# Nanobody mutations against a Prevotellaceae RelE/ParE family toxin

The target was a type II toxin-antitoxin system RelE/ParE family toxin from Prevotellaceae.

Target sequence: MAEIVVHKLYEEKERQYIIDAYENFGKKTARKWKEELMKIQNFLKKYPEGKPPFLGAPKFSYLLRGANFMRNFKLVYYYDESLDVVHIVDIWDMRQNPKRFSVSKYK

Starting nanobody, numbered sequentially: QVQLQESGGGLVQAGGSLRLSCAASGSTFSDFSMGWYRQAPGKLRELVAAITIGGRAFYADSVKGRFTISRDNAKNTVYLQMNSLKAEDTAVYYCNAAELIGRRLQHYWGQGTQVTVSS

All structures and binding outcomes here were predicted by computation, and none was measured.

## Step 1: His56, Thr98, Trp103

The starting nanobody, the first template, received histidine in place of Arg56, threonine in place of Ala98 and tryptophan in place of Arg103. Arg56 (CDR2) had hydrogen-bonded to the target's Glu81 backbone. In CDR3, Ala98 had grazed target Leu83, while Arg103 had paired backbones with target Val6 and formed salt bridges to Glu11 and Glu14.

With these mutations, the binder likely ranked far below the template. No reliable pose emerged, perhaps because positive charge was removed opposite acidic residues.

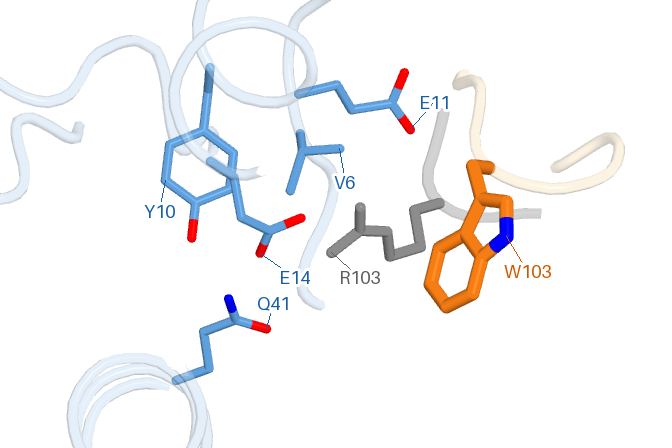
Tryptophan (orange) in place of Arg103 (gray), overlaid near target Val6, Glu11 and Glu14 (blue). Only one of the repeated predictions is pictured each time, with dashes for its possible hydrogen bonds; some don't hold up in repeat predictions, and the text doesn't count them.

## Step 2: Asp33, Leu58, Thr105

This step put aspartate in place of Ser33, leucine in place of Phe58 and threonine in place of Leu105. On the target, Ser33 (CDR1) had brushed Leu83, Phe58 had rested on loop residues Glu81 and Ser82, and Leu105 had covered strand residue Val5.

Our model estimated that binding diminished sharply. The pose was uncertain; more polar side chains may have suited the target's valine and leucine poorly.

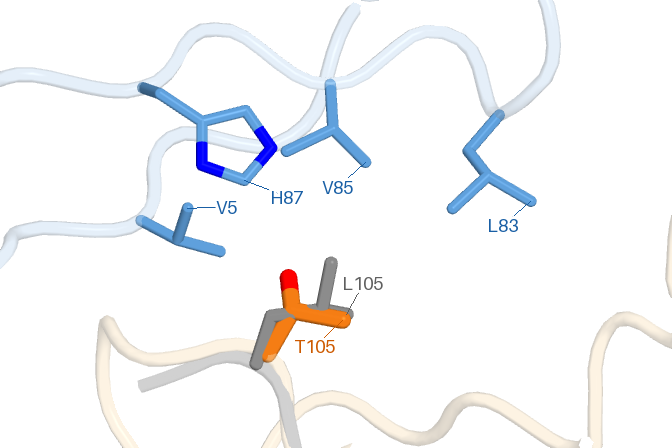
Threonine in place of Leu105, overlaid near target Val5 and Leu83.

## Step 3: Lys103, Lys104

Lysine went in place of both Arg103 and Arg104. Each arginine had bonded to the target's Val6 backbone and Glu11, and Arg104 had also touched Lys8.

The predicted effect was to weaken binding greatly. No dependable pose was found, so preserving charge was evidently not enough here.

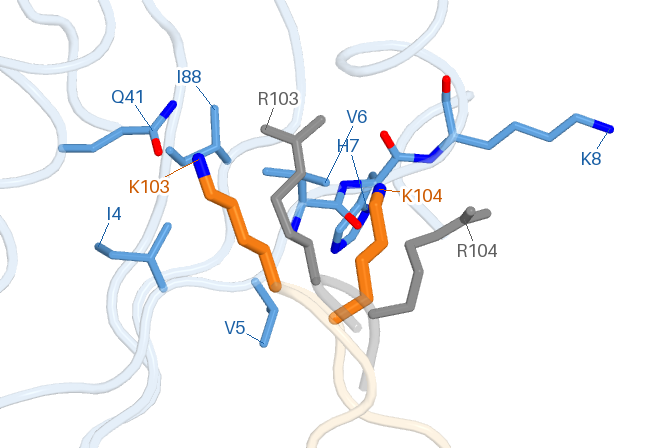
Lysines in place of Arg103 and Arg104, overlaid near target Val6 and Lys8.

## Step 4: His58, Lys103

The mutations were histidine in place of Phe58, which had lain against target Glu81 and Ser82, and lysine in place of Arg103, which had engaged Val6, Glu11 and Glu14.

This binder likely ranked well below the template. Without a credible pose, the cause remained unclear.

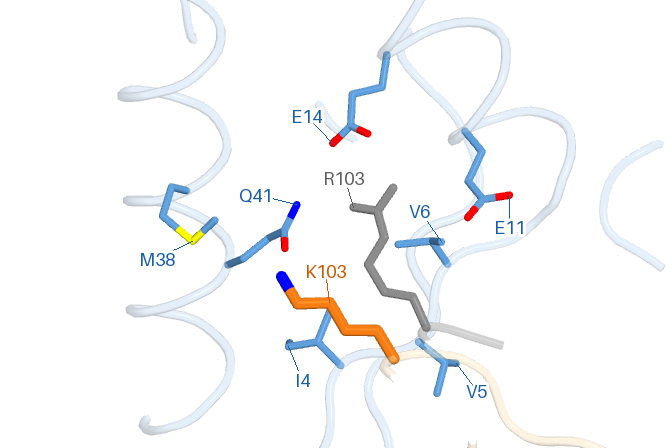
Lysine in place of Arg103, overlaid near target Val6, Glu11 and Glu14.

## Step 5: Asn33, Val104, Phe105

The binder received asparagine in place of Ser33, valine in place of Arg104 and phenylalanine in place of Leu105. The originals had respectively grazed target Leu83, bonded to Val6 and Glu11, and covered Val5.

Our model estimated a steep loss of binding. The complex could not be placed reliably. Valine cannot form a salt bridge, which possibly contributed.

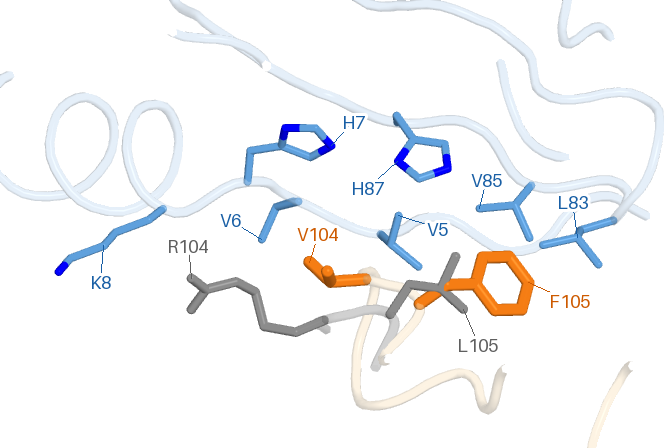
Valine in place of Arg104 and phenylalanine in place of Leu105, overlaid near target Val5 and Val6.

## Step 6: Lys56, Ile57, His58

CDR2 received lysine in place of Arg56, isoleucine in place of Ala57 and histidine in place of Phe58. Arg56 and Phe58 had contacted the target's Glu81 loop; Ala57 had no stable contact.

The predicted effect was to leave binding about as it was, and the template stayed. Lys56 formed a salt bridge with target Asp84, His58 kept phenylalanine's contacts, and Ile57 stayed free. Binder Leu47 reached target Ser82, and binder Thr52 reached Leu83 and Asp84. Retaining a charge and a ring plausibly preserved the fit.

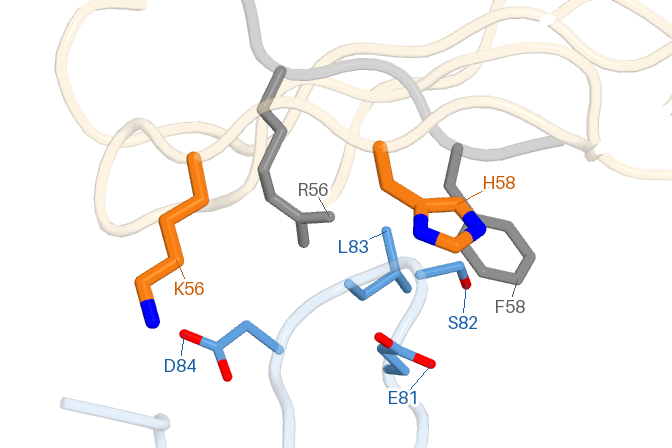
Lysine in place of Arg56 and histidine in place of Phe58, near target Glu81, Ser82 and Asp84.

## Step 7: Val100, Lys104

This step put valine in place of Leu100, which had touched target Val5, and lysine in place of Arg104, which had contacted Val6, Lys8 and Glu11.

With both, the binder likely ranked above the template, and it became the new one. Val100 packed on target Glu3 and Val5, while Lys104 retained the Val6 and Glu11 bonds but left Lys8. Binder Ala50, Arg56 and Leu105 gained contacts with target Ser82, Asp84 and Leu83 respectively, although Arg103 lost Glu11. The smaller side chains may have let the binder seat more closely.

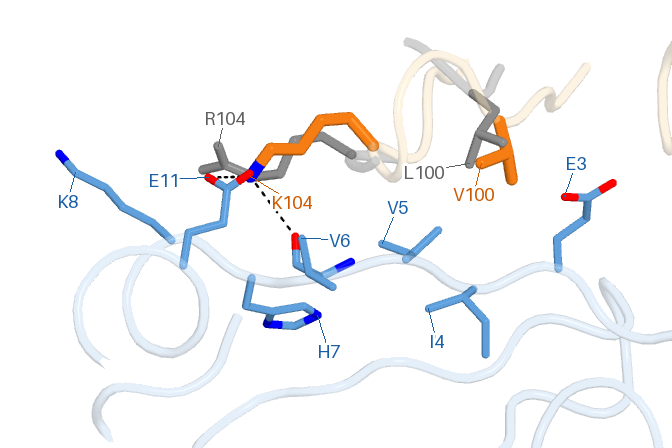
Valine in place of Leu100 and lysine in place of Arg104, near target Glu3, Val5 and Glu11.

## Step 8: Ala33, His58, Gly103

The mutations were alanine in place of Ser33, histidine in place of Phe58 and glycine in place of Arg103. The originals had respectively touched target Leu83 lightly, Glu81 and Ser82, and Val6 and Glu14.

Our model estimated that binding fell markedly. Ala33 still grazed target Leu83, and His58 held only Ser82. Gly103 kept the backbone hydrogen bond but lost the packing and salt bridge, suggesting that the side chain mattered too.

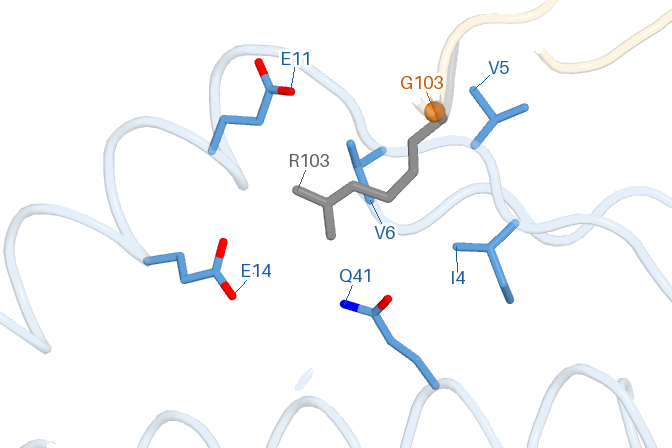
Glycine in place of Arg103, near target Val6 and Glu14.

## Step 9: Tyr33, Lys103, Arg105

The binder received tyrosine in place of Ser33, lysine in place of Arg103 and arginine in place of Leu105. Ser33 had skimmed target Leu83, Arg103 had held Val6 and Glu14, and Leu105 had spanned Val5 and Leu83.

The predicted effect was much weaker binding. No trustworthy pose resulted; a charge against the target's nonpolar patch was one plausible cause.

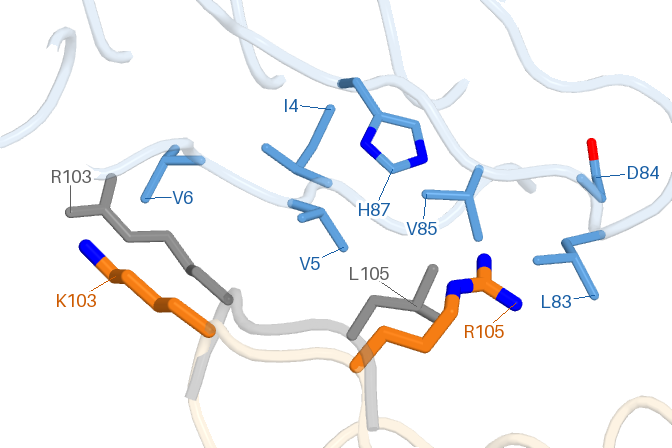
Lysine in place of Arg103 and arginine in place of Leu105, overlaid near target Val5, Val6 and Leu83.

## Step 10: Arg100, Asn103, Ile105

CDR3 received arginine in place of Val100, asparagine in place of Arg103 and isoleucine in place of Leu105. Together, the originals had covered target Glu3, Val5, Val6, Glu14 and Leu83.

This binder likely ranked far below the template. Its pose was unresolved, possibly because arginine crowded the target strand or asparagine was too short.

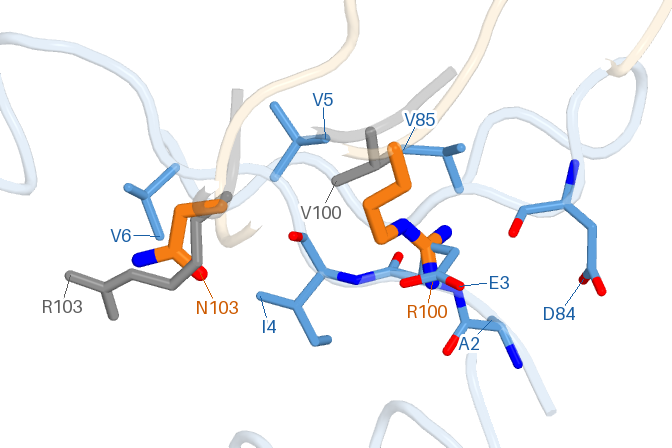
Arginine in place of Val100 and asparagine in place of Arg103, overlaid near target Glu3, Val5 and Val6.

## Step 11: Asn54, Arg99, Lys103

This step put asparagine in place of Gly54, arginine in place of Glu99 and lysine in place of Arg103. Only Arg103 had made lasting contacts, with target Val6 and Glu14.

Our model estimated that the mutations boosted binding, and all entered the template. Lys103 kept the Val6 contacts and exchanged target Glu14 for packing on Ile4 and a hydrogen bond to Gln41. Binder Arg56 regained the target's Glu81 backbone. Asn54 and Arg99 made no stable contacts, but since Lys103 had appeared in poorer variants, they may have helped indirectly through loop shape or charge.

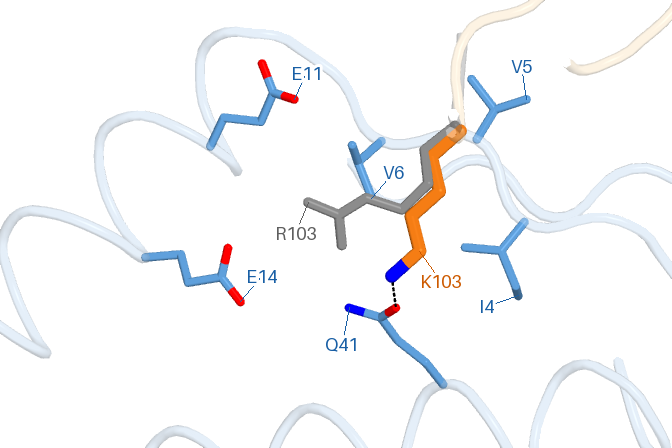
Lysine in place of Arg103, near target Ile4, Val6 and Gln41.

## Step 12: Leu56, Ile58

The mutations were leucine in place of Arg56, which had bonded to target Glu81 and Asp84, and isoleucine in place of Phe58, which had covered Glu81 and Ser82.

The predicted effect was to weaken binding severely. No convincing pose remained, consistent with aliphatic side chains fitting this acidic loop poorly.

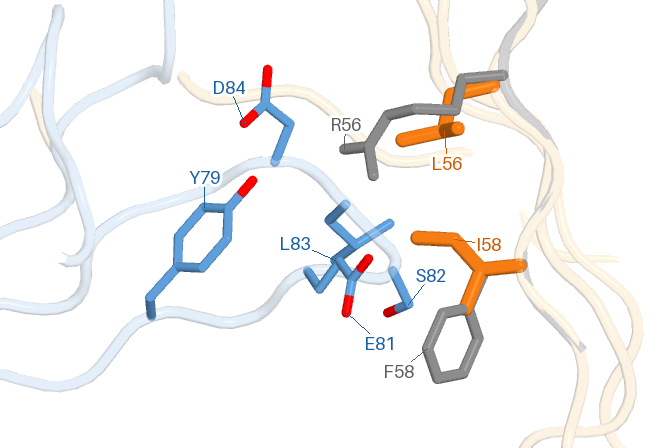
Leucine in place of Arg56 and isoleucine in place of Phe58, overlaid near target Glu81 and Asp84.

## Step 13: Tyr33, Ile56, Tyr58

The binder received tyrosine in place of both Ser33 and Phe58, and isoleucine in place of Arg56. The originals had lined the target from Glu81 to Asp84.

It likely ranked far below the template. The pose was unreliable, and either the missing salt bridge or the added bulk could have been responsible.

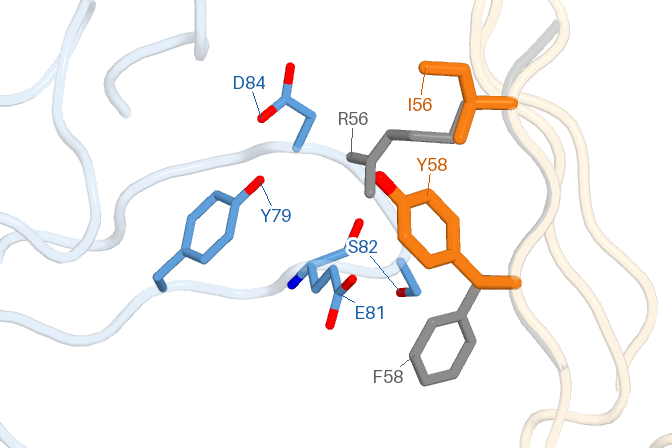
Isoleucine in place of Arg56 and tyrosine in place of Phe58, overlaid near target Glu81 and Asp84.

## Step 14: Glu52, His58

This step put glutamate in place of Thr52, which had brushed target Ser82 and Asp84, and histidine in place of Phe58, which had packed on Glu81 and Ser82.

Our model estimated greatly diminished binding and gave no firm pose. Because His58 was tolerated in step 6, repulsion between Glu52 and target Asp84 seemed the likelier cause.

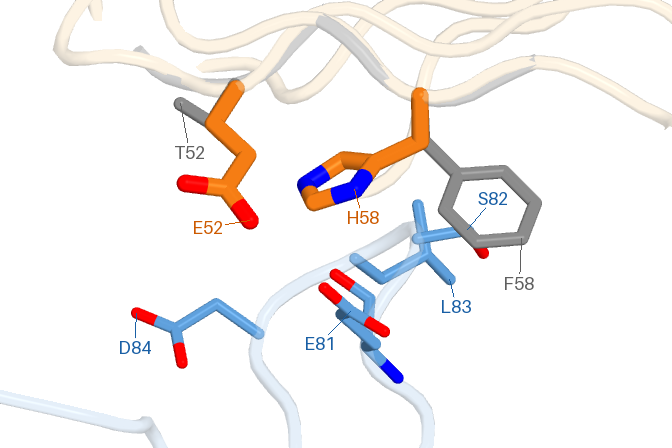
Glutamate in place of Thr52 and histidine in place of Phe58, overlaid near target Ser82 and Asp84.

## Step 15: Lys56, His58, Gly103

The mutations were lysine in place of Arg56, histidine in place of Phe58 and glycine in place of Lys103. The first two had held the target's acidic loop, and Lys103 had engaged Ile4, Val6 and Gln41.

The predicted effect was far weaker binding. Lys56 only grazed target Glu81, His58 touched Ser82, and Gly103 merely skimmed the strand. Since Lys56 and His58 were tolerated together earlier, glycine was the main suspect.

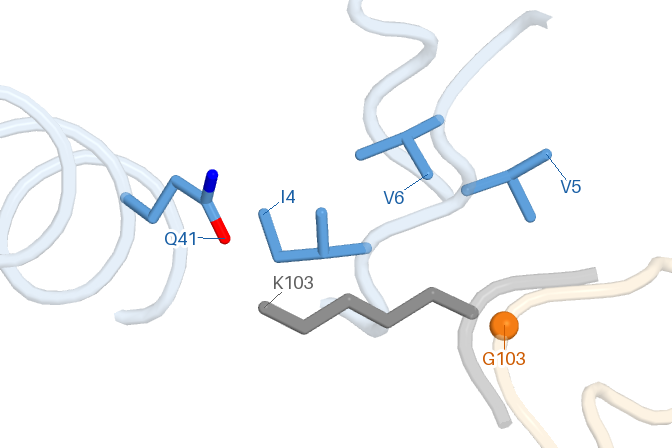
Glycine in place of Lys103, near target Ile4, Val6 and Gln41.

## Step 16: Thr57, His58, Tyr106

The binder received threonine in place of Ala57, histidine in place of Phe58 and tyrosine in place of Gln106. Only Phe58 had consistently touched the target, at Glu81 and Ser82.

This binder likely ranked above the template and replaced it. His58 packed on target Ser82 alone, and the other two stayed out of steady contact. These contacts did not explain the gain.

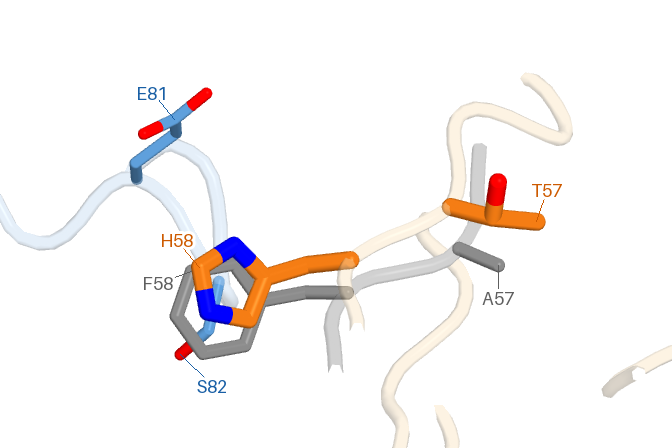
Threonine in place of Ala57 and histidine in place of Phe58, near target Glu81 and Ser82.

## Step 17: Met56, Gln103, Glu105

This step put methionine in place of Arg56, glutamine in place of Lys103 and glutamate in place of Leu105. Arg56 had bonded to target Tyr79 and Asp84, Lys103 had held Ile4, Val6 and Gln41, and Leu105 had covered Val5 and Leu83.

Our model estimated that binding dropped steeply, so the template stayed. No clear pose formed, perhaps because positive charges were lost and an acid faced nonpolar residues.

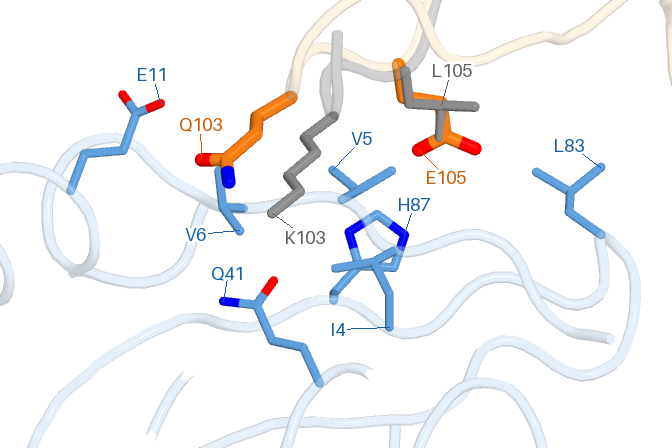
Glutamine in place of Lys103 and glutamate in place of Leu105, overlaid near target Val5, Gln41 and Leu83.

## The resulting design and the target's preferences

The best design came from step 16 and carried the mutations of steps 7, 11 and 16. It had a confidently modelled interface and was predicted to bind far better than the start.

Final sequence: QVQLQESGGGLVQAGGSLRLSCAASGSTFSDFSMGWYRQAPGKLRELVAAITINGRTHYADSVKGRFTISRDNAKNTVYLQMNSLKAEDTAVYYCNAARVIGKKLYHYWGQGTQVTVSS

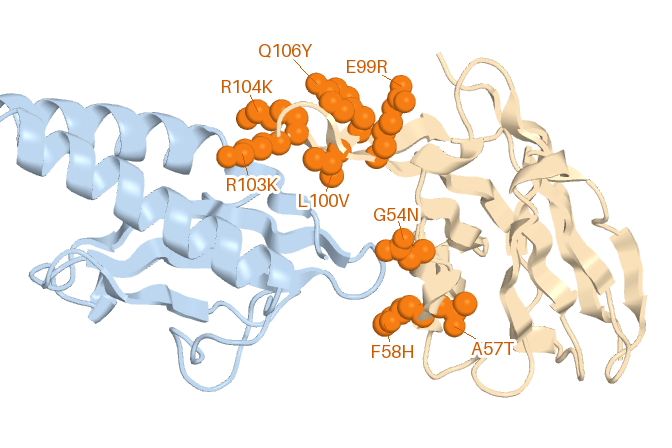
The final complex, with the target pale blue, the binder pale orange and mutated side chains as orange spheres.

Along the target's Glu3–Val6 strand, the predictions favored aliphatic binder residues at 100 and 105: valine over Glu3 and Val5, and leucine over Val5 and Leu83, which binder Ala98 also touched. They favored long, basic side chains at 103 and 104, where the final lysines hydrogen-bonded to the target's Val6 backbone and reached Gln41 and Glu11 respectively. Lys103 fared well only in the later background.

At the target's Glu81–Asp84 loop, the predictions favored a positive residue at binder position 56, facing Asp84, and phenylalanine or histidine at 58, joining binder Ala50 against Ser82.

They disfavored variants with uncharged residues at binder positions 56, 103 or 104, glutamate at 52, or replacements for Ser33 or Leu105. Because mutations always came in groups, these preferences remained inferences.